The target is a DUF2612 domain-containing protein from Enterobacteriaceae. The site considered here is a mostly helical surface bordered by loops, and the binder is an 88-residue minibinder.

Target sequence: MRILRSQVFRSALEQYPAQKDDIAAMLSFLSRIEIKTSSDLTALFPYASTDECGITQIGFAGSFAGGNLIFTGRFNYPGQFVIADDILPAKS

Starting binder: NEEEEEEEEDPEFQKLIREADAAFKRMLRRALEEARAAGRFLPPHLRLQAVIFAGIQGLGLSYEAAVALFNSMDEEEQEAFIDEFLNQ

Here is the predicted structure of the unmutated complex.
Amino acid sequence: MRILRSQVFRSALEQYPAQKDDIAAMLSFLSRIEIKTSSDLTALFPYASTDECGITQIGFAGSFAGGNLIFTGRFNYPGQFVIADDILPAKS
Amino acid sequence: NEEEEEEEEDPEFQKLIREADAAFKRMLRRALEEARAAGRFLPPHLRLQAVIFAGIQGLGLSYEAAVALFNSMDEEEQEAFIDEFLNQ
Repeated sequence: MRILRSQVFRSALEQYPAQKDDIAAMLSFLSRIEIKTSSDLTALFPYASTDECGITQIGFAGSFAGGNLIFTGRFNYPGQFVIADDILPAKS
Repeated sequence: NEEEEEEEEDPEFQKLIREADAAFKRMLRRALEEARAAGRFLPPHLRLQAVIFAGIQGLGLSYEAAVALFNSMDEEEQEAFIDEFLNQ
């Protein structure tokens, strides 16, 4: 998918250097996916959630059970793009 | 927002994407090592991500063909495919 506001990833790489590979990996993988539905998204990211406003949160950069960082964005499946809102630490 | 769309054609953004691909492979190697140390397969969602990435990058498949490849393999075949890709 096309990633809008990709500077969110560049800023996160600077702010969270301990997770740099995981942040870059998310950028790489999101740029390649061609998912058509939220069910397709859940197959790739089973811990992803989308609220009633269409804002999606995806935990990543952690062990198998979750993530230390949360990607927040808005997926447009017909347009094949995602708007990156932020990448922030997950709260325990 | 339209300025952000033009970044995908920017040479500096394309350089970031190439560096991010190497980071994805490093992440997969770490995850595979962790799973093997625990006596487990990679979680299904990570195996799916890995086969998609390897199918596109290693075999030149389309996204949909890479997903079909994943579905054609069992867990052991999927991990062997991922491991082979990571050791190239």

The binder's first helix lies along the target from Ser6 and Arg10 to Phe29 and Arg32, ending near the loop residue Phe64. Its second helix also meets target Phe29 and Arg32, along with Ala43, Leu44 and Pro46. Every structure and binding verdict below comes from computation, not measurement. Each mutant is made from and compared with the template, the best design so far.

## Mutant 1: Ala20Phe + Phe53His

Binder Ala20, in the first helix, rests against target Ala24 and Ser28, while binder Phe53, in the second, lies against target Arg32. The double mutant is predicted to bind more weakly. Phe20 reaches target Leu13, Ala24 and Leu27, but His53 only grazes Ser28 and Arg32, and some distant packing on target Phe64 disappears. Bulk at position 20 may displace the binder, although either replacement could be responsible.

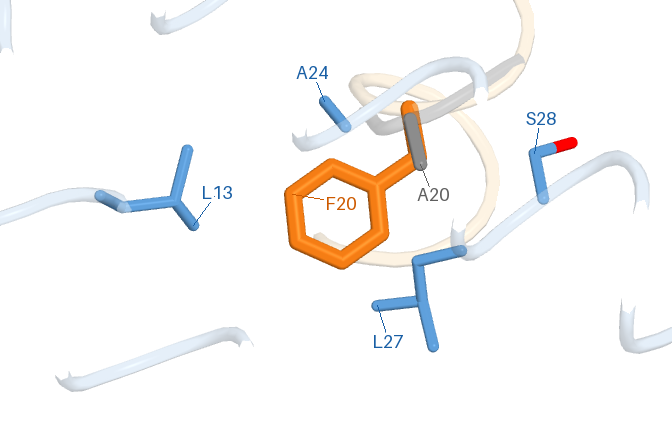
Ala20Phe, with the old side chain in gray, the new one in orange, and target Leu13, Ala24, Leu27 and Ser28 in blue. The close-ups each come from a single predicted structure, whose polar contacts are dashed; the text goes by what most predictions agree on, which may be fewer bonds.

## Mutant 2: Glu5Asp + Phe53Tyr

Glu5, in the binder's opening loop, has no lasting contact with the target, and Phe53 touches target Arg32. Computed binding goes up, and this mutant becomes the template. Asp5 remains uninvolved, whereas Tyr53 meets target Ser28, Phe29 and Arg32 and hydrogen-bonds to Ser28. Adding a hydroxyl while keeping the ring plausibly explains the gain, but neither replacement is tested alone.

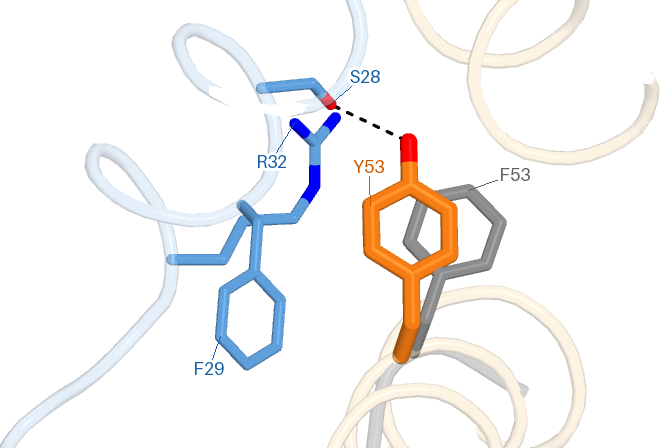
Phe53Tyr beside target Ser28, Phe29 and Arg32.

## Mutant 3: Arg26Phe

Arg26, in the binder's first helix, forms a salt bridge with target Asp21. With phenylalanine here, predicted affinity is lower. The ring still touches that aspartate but cannot pair with its charge, which is the likely cost.

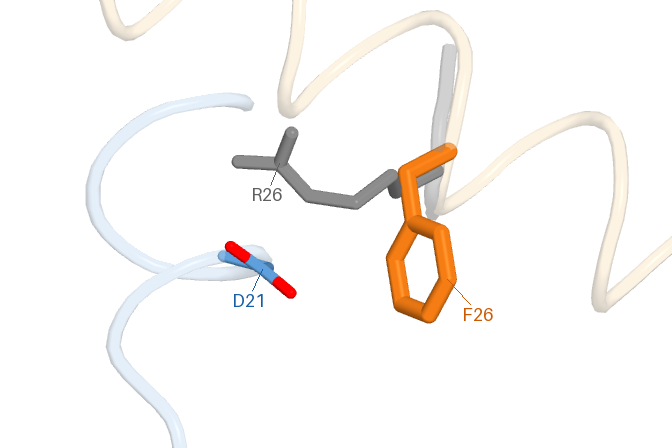
Arg26Phe next to target Asp21.

## Mutant 4: Phe24Val + Arg26Tyr

In the same helix, binder Phe24 sits against target Ala25 and Phe29, while Arg26 pairs with target Asp21. This mutant scores far below the template. Val24 keeps the same neighbors with a smaller side chain, and Tyr26 touches the aspartate without a salt bridge. Reduced hydrophobic burial probably compounds the loss of the charge pair.

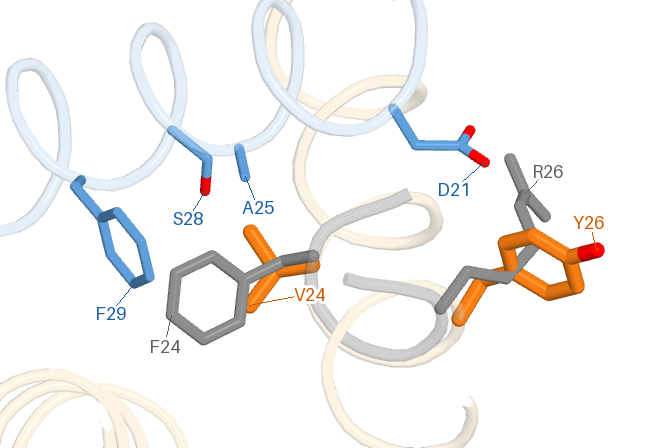
Phe24Val + Arg26Tyr with target Asp21, Ala25, Ser28 and Phe29.

## Mutant 5: Leu48Gly + Gln49His

In the binder's second helix, Leu48 covers target Ala43 and Leu44, and Gln49 touches target Phe29 and hydrogen-bonds to the Leu44 backbone. The pair is inferior by the score. His49 preserves both interactions and adds target Phe45, but Gly48 loses hold of the target. Glycine is the likelier culprit, since it removes nonpolar surface and tends to destabilize helices.

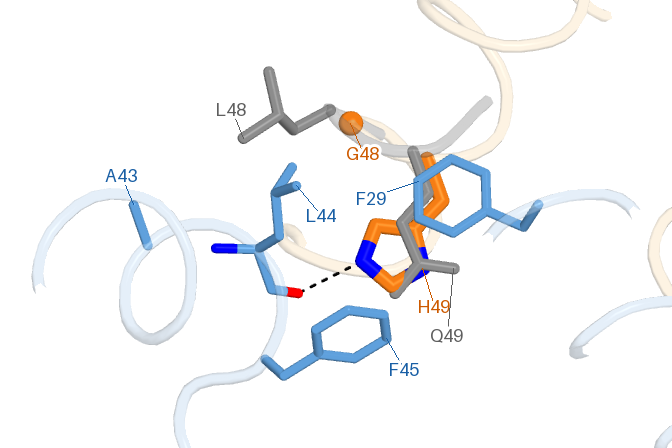
Leu48Gly + Gln49His among target Phe29, Ala43, Leu44 and Phe45.

## Mutant 6: Ala20Leu

Binder Ala20, which faces target Ala24 and Ser28, is now replaced alone. Computed binding goes down. Leu20 keeps both partners and adds target Leu27, but binder His45 loses a hydrogen bond to the backbone of target Phe64. As with phenylalanine, a larger side chain may hold closely packed helices apart.

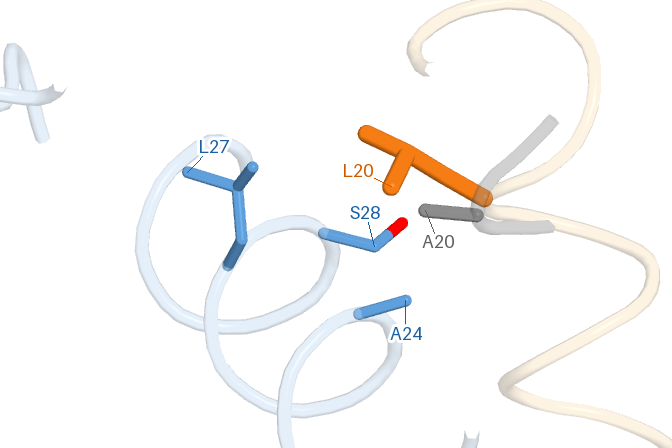
Ala20Leu facing target Ala24, Leu27 and Ser28.

## Mutant 7: Ala35Tyr

Ala35, late in the binder's first helix, touches target Phe64. Predicted affinity is essentially unchanged, and the template stays. Tyr35 and binder Ala38 both meet Phe64, while binder Pro43 loses its packing there and His45 its hydrogen bond. The gains and losses appear to cancel.

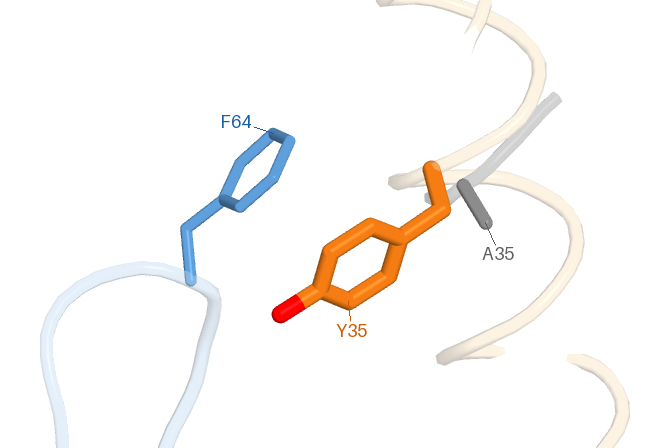
Ala35Tyr beside target Phe64.

## Mutant 8: Ile17Thr + Ala35Ile

Binder Ile17, in the first helix, only brushes target Ser31 and Arg32, and Ala35 contacts target Phe64. The mutant is predicted to bind much more weakly. Thr17 has no persistent partner, while Ile35 still meets Phe64. These small contact changes do not explain so large a drop, though the poor helix propensity of threonine may contribute.

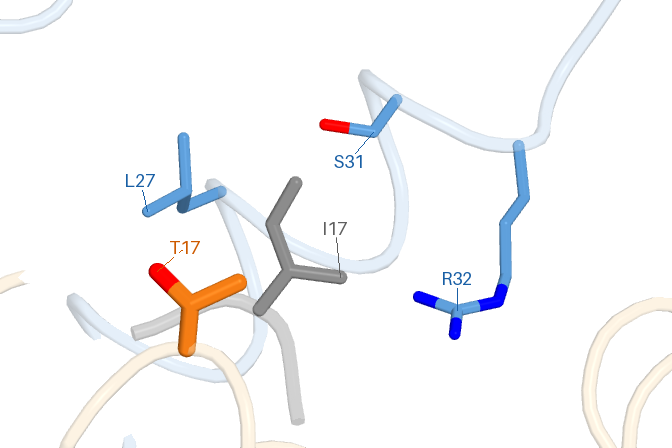
Ile17Thr near target Leu27, Ser31 and Arg32.

## Mutant 9: Ile17His + Arg30His

Binder Ile17 lies at the edge of target Ser31 and Arg32, and Arg30, further along the first helix, forms a salt bridge with target Asp22. The result scores below the template. His17 skims target Arg32, His30 makes no stable contact, and binder Asp21 loses its hydrogen bond to target Ser28. Histidine, shorter and mostly uncharged, probably cannot stand in for arginine, though both replacements may matter.

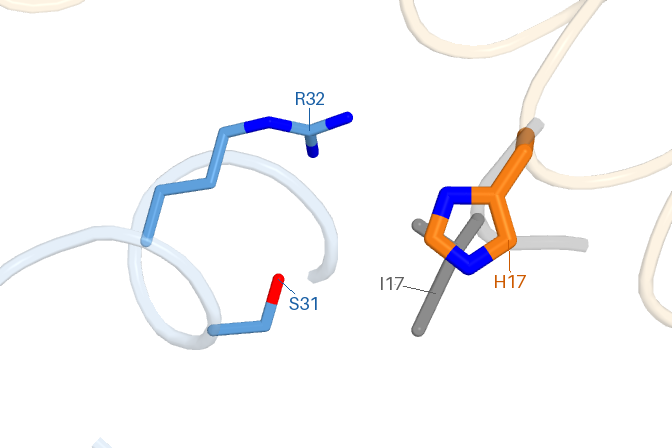
Ile17His near target Ser31 and Arg32.

## Mutant 10: Glu79Ile

Glu79 sits in the binder's fourth helix, away from the target. Predicted affinity is higher with isoleucine, which is carried forward. Ile79 does not reach the target either. Binder Ile56 gains contact with target Arg32, while binder Ala20 leaves target Ser28 and binder Asp21 loses its hydrogen bond and salt bridge. The contacts do not account for the gain, which might arise within the binder's own fold.

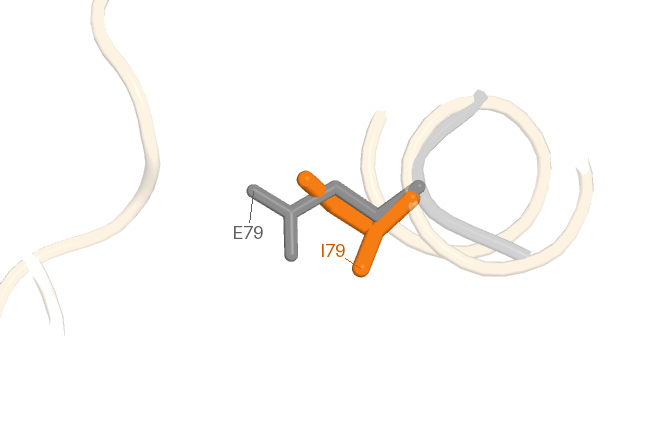
Glu79Ile, with no target residue close enough to show.

## Mutant 11: Leu48Arg

Binder Leu48 lies over target Ala43 and Leu44. Arginine proves inferior by the score. It retains both neighbors, but nearby binder Ile52 slips off target Phe29. This nonpolar patch seems to prefer leucine to either a charged side chain or none.

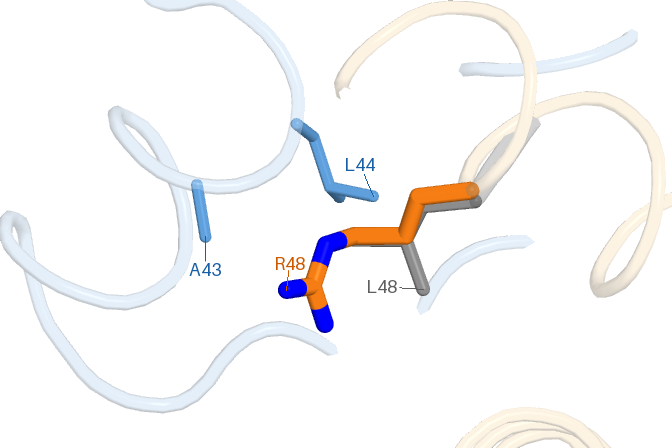
Leu48Arg over target Ala43 and Leu44.

## Mutant 12: Leu16Trp + Gln57Met

Binder Leu16, in the first helix, touches target Leu13 and Leu27, and Gln57, in the second, hydrogen-bonds to target Arg32. The mutant is predicted to bind more tightly and becomes the template. Trp16 spans target Ser6, Phe9, Arg10, Leu13 and Leu27, while Met57 lies along Arg32 without the hydrogen bond. Binder Glu8 now reaches target Arg2, and binder Ile17 meets target Leu27 and Ser31. The broad indole probably fills space that leucine leaves open, but its share of the gain is not isolated.

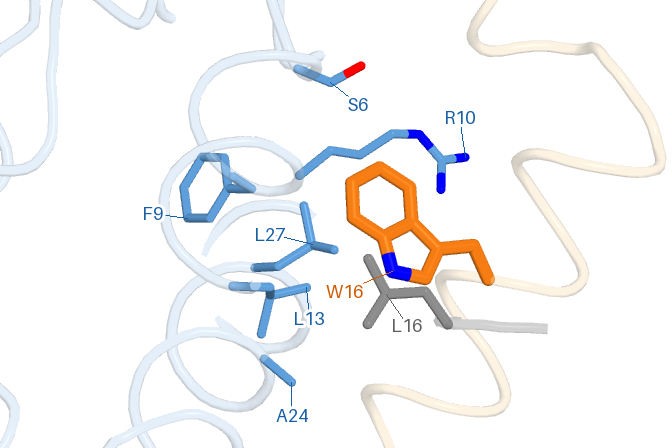
Leu16Trp among target Ser6, Phe9, Arg10, Leu13, Ala24 and Leu27.

## Mutant 13: Trp16Tyr + Ile56Met

Binder Trp16 covers that broad patch, whereas Ile56, in the second helix, scarcely reaches target Arg32 and Ile33. Computed binding goes down sharply. Met56 settles against target Arg32, but Tyr16 holds only target Leu13 and Ala24, and binder Glu8 and Ala20 lose contacts too. This suggests that position 16 needs the size of tryptophan as well as an aromatic ring.

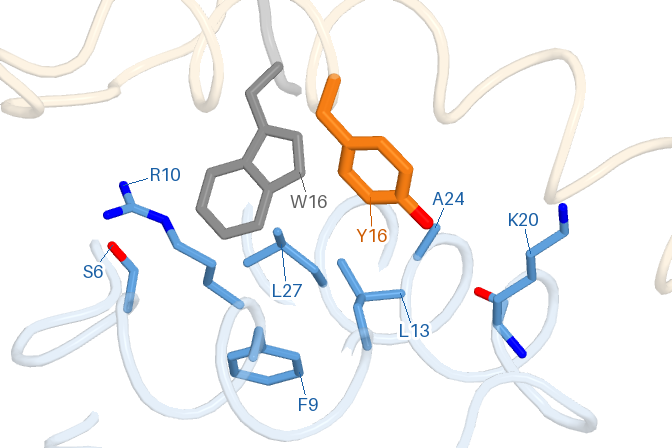
Trp16Tyr with target residues including Phe9, Arg10, Leu13, Ala24 and Leu27.

## Mutant 14: Phe13Tyr + Glu34His

Near opposite ends of the binder's first helix, Phe13 grazes target Ser6, and Glu34 hydrogen-bonds to target Ser63 and touches Phe64. The mutant scores about level with the template and is not kept. Tyr13 remains marginal, and His34 retains Phe64 without the hydrogen bond. Binder Arg30 gains a salt bridge to target Asp21, which may offset that loss.

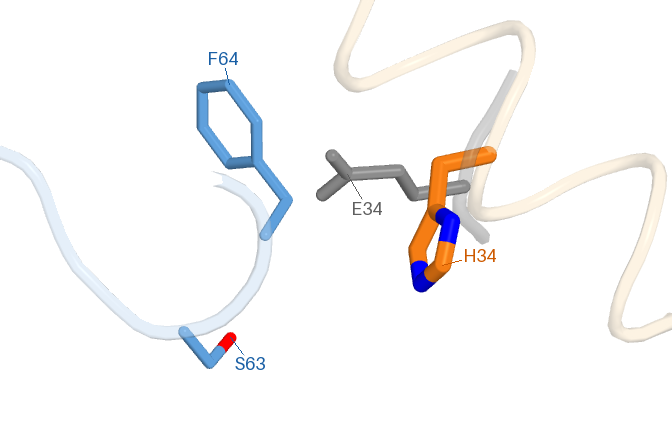
Glu34His beside target Ser63 and Phe64.

## Mutant 15: Phe13Ile + Ala20Ser

Binder Phe13 makes only glancing contact with target Ser6, while Ala20 now nestles among target Ala24, Leu27 and Ser28. Predicted affinity is lower. Ile13 sits more firmly on Ser6, but Ser20 keeps only Ala24. A polar hydroxyl may be unwelcome in this snug space, although the effect of Ile13 cannot be separated.

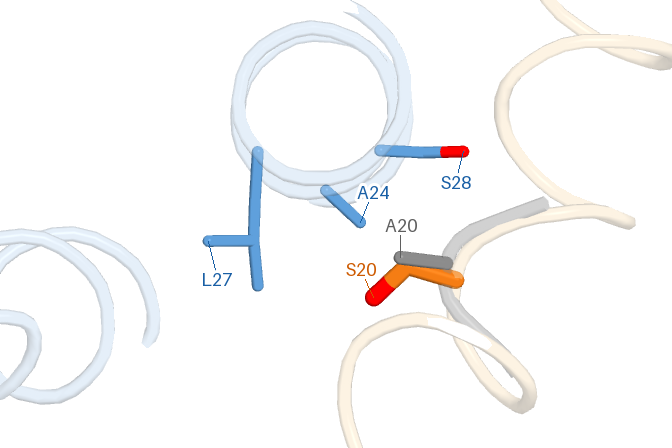
Ala20Ser facing target Ala24, Leu27 and Ser28.

## Mutant 16: Ala20Leu

Leucine is tried in the current template, where binder Ala20 contacts target Ala24, Leu27 and Ser28. Once more the mutant is predicted to bind more weakly. Leu20 keeps these partners, but binder Trp16 loses target Phe9 and binder Ile17 loses target Leu27. Extra bulk apparently disturbs the packing of the preceding helical turn.

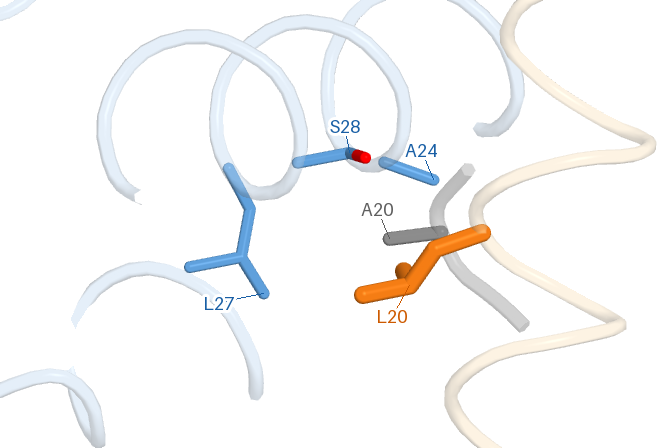
Ala20Leu with target Ala24, Leu27 and Ser28.

## Mutant 17: Glu8Asp + Ala35Leu

Glu8, in the binder's opening loop, leans on target Arg2, and Ala35 no longer has a consistent partner. This mutant is markedly inferior by the score. The shorter Asp8 merely brushes target Ile3, and Leu35 takes up contact with target Phe64 as binder Glu34 loses it. Binder Ile17 and Ala20 also shed contacts, so the first helix may shift. Since tyrosine is tolerated at position 35 in an earlier template, size there is unlikely to be the whole explanation.

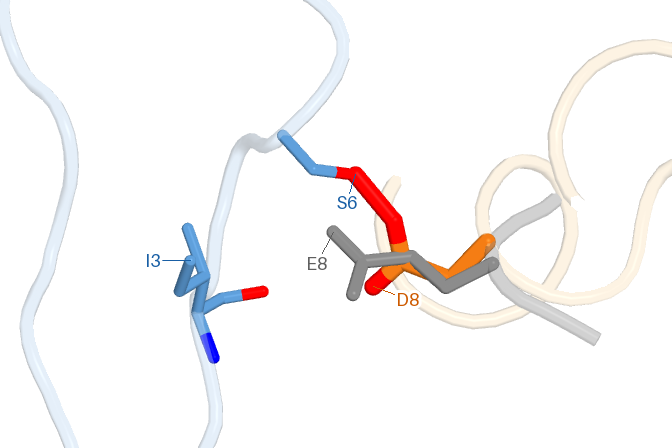
Glu8Asp near target Ile3 and Ser6, with the old binder laid onto the new pose.

## What the target wants

The best design is mutant 12, which carries Glu5Asp + Leu16Trp + Phe53Tyr + Gln57Met + Glu79Ile. It scores far above the starting binder, and its interface is predicted with confidence.

Final binder: NEEEDEEEEDPEFQKWIREADAAFKRMLRRALEEARAAGRFLPPHLRLQAVIYAGIMGLGLSYEAAVALFNSMDEEEQIAFIDEFLNQ

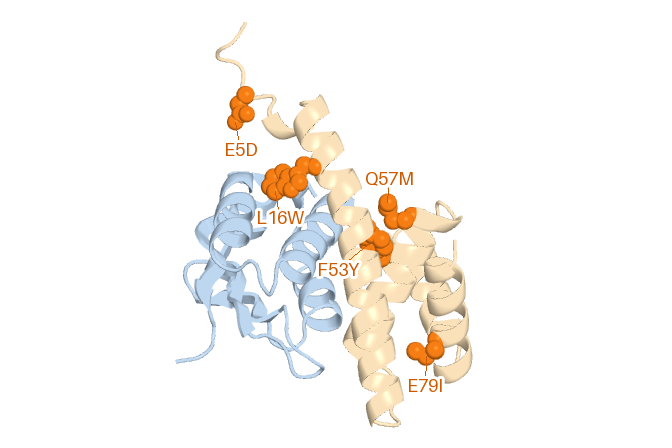
The final complex, with the target in pale blue, the binder in pale orange and side chains that differ from the start as orange spheres.

The predictions favor an interface carried by the binder's first two helices, with each side chain sized to its space. In the first, they favor tryptophan at 16 for the patch around target Phe9, Leu13 and Leu27, a small nonpolar alanine at 20, and arginines at 26 and 30 opposite target Asp21 and Asp22. Binder Ile17 and Phe24 appear worth keeping for nonpolar packing. In the second helix, they favor leucine at 48 over target Ala43 and Leu44, and tyrosine at 53 to combine ring packing with a hydrogen bond to target Ser28. Of these preferences, those at 20, 26 and 48 rest on single replacements, and the others are inferred from pairs.

The predictions disfavor bulk at binder position 20, removal of the charge at 26 and arginine at 48. Less directly, they argue against a smaller ring at 16, polar residues at 17 or 20, valine at 24, histidine at 30, glycine at 48, and the combinations that put isoleucine or leucine at 35. A replacement that touches more of this target can still lower computed binding, so its effect on neighboring contacts needs checking too.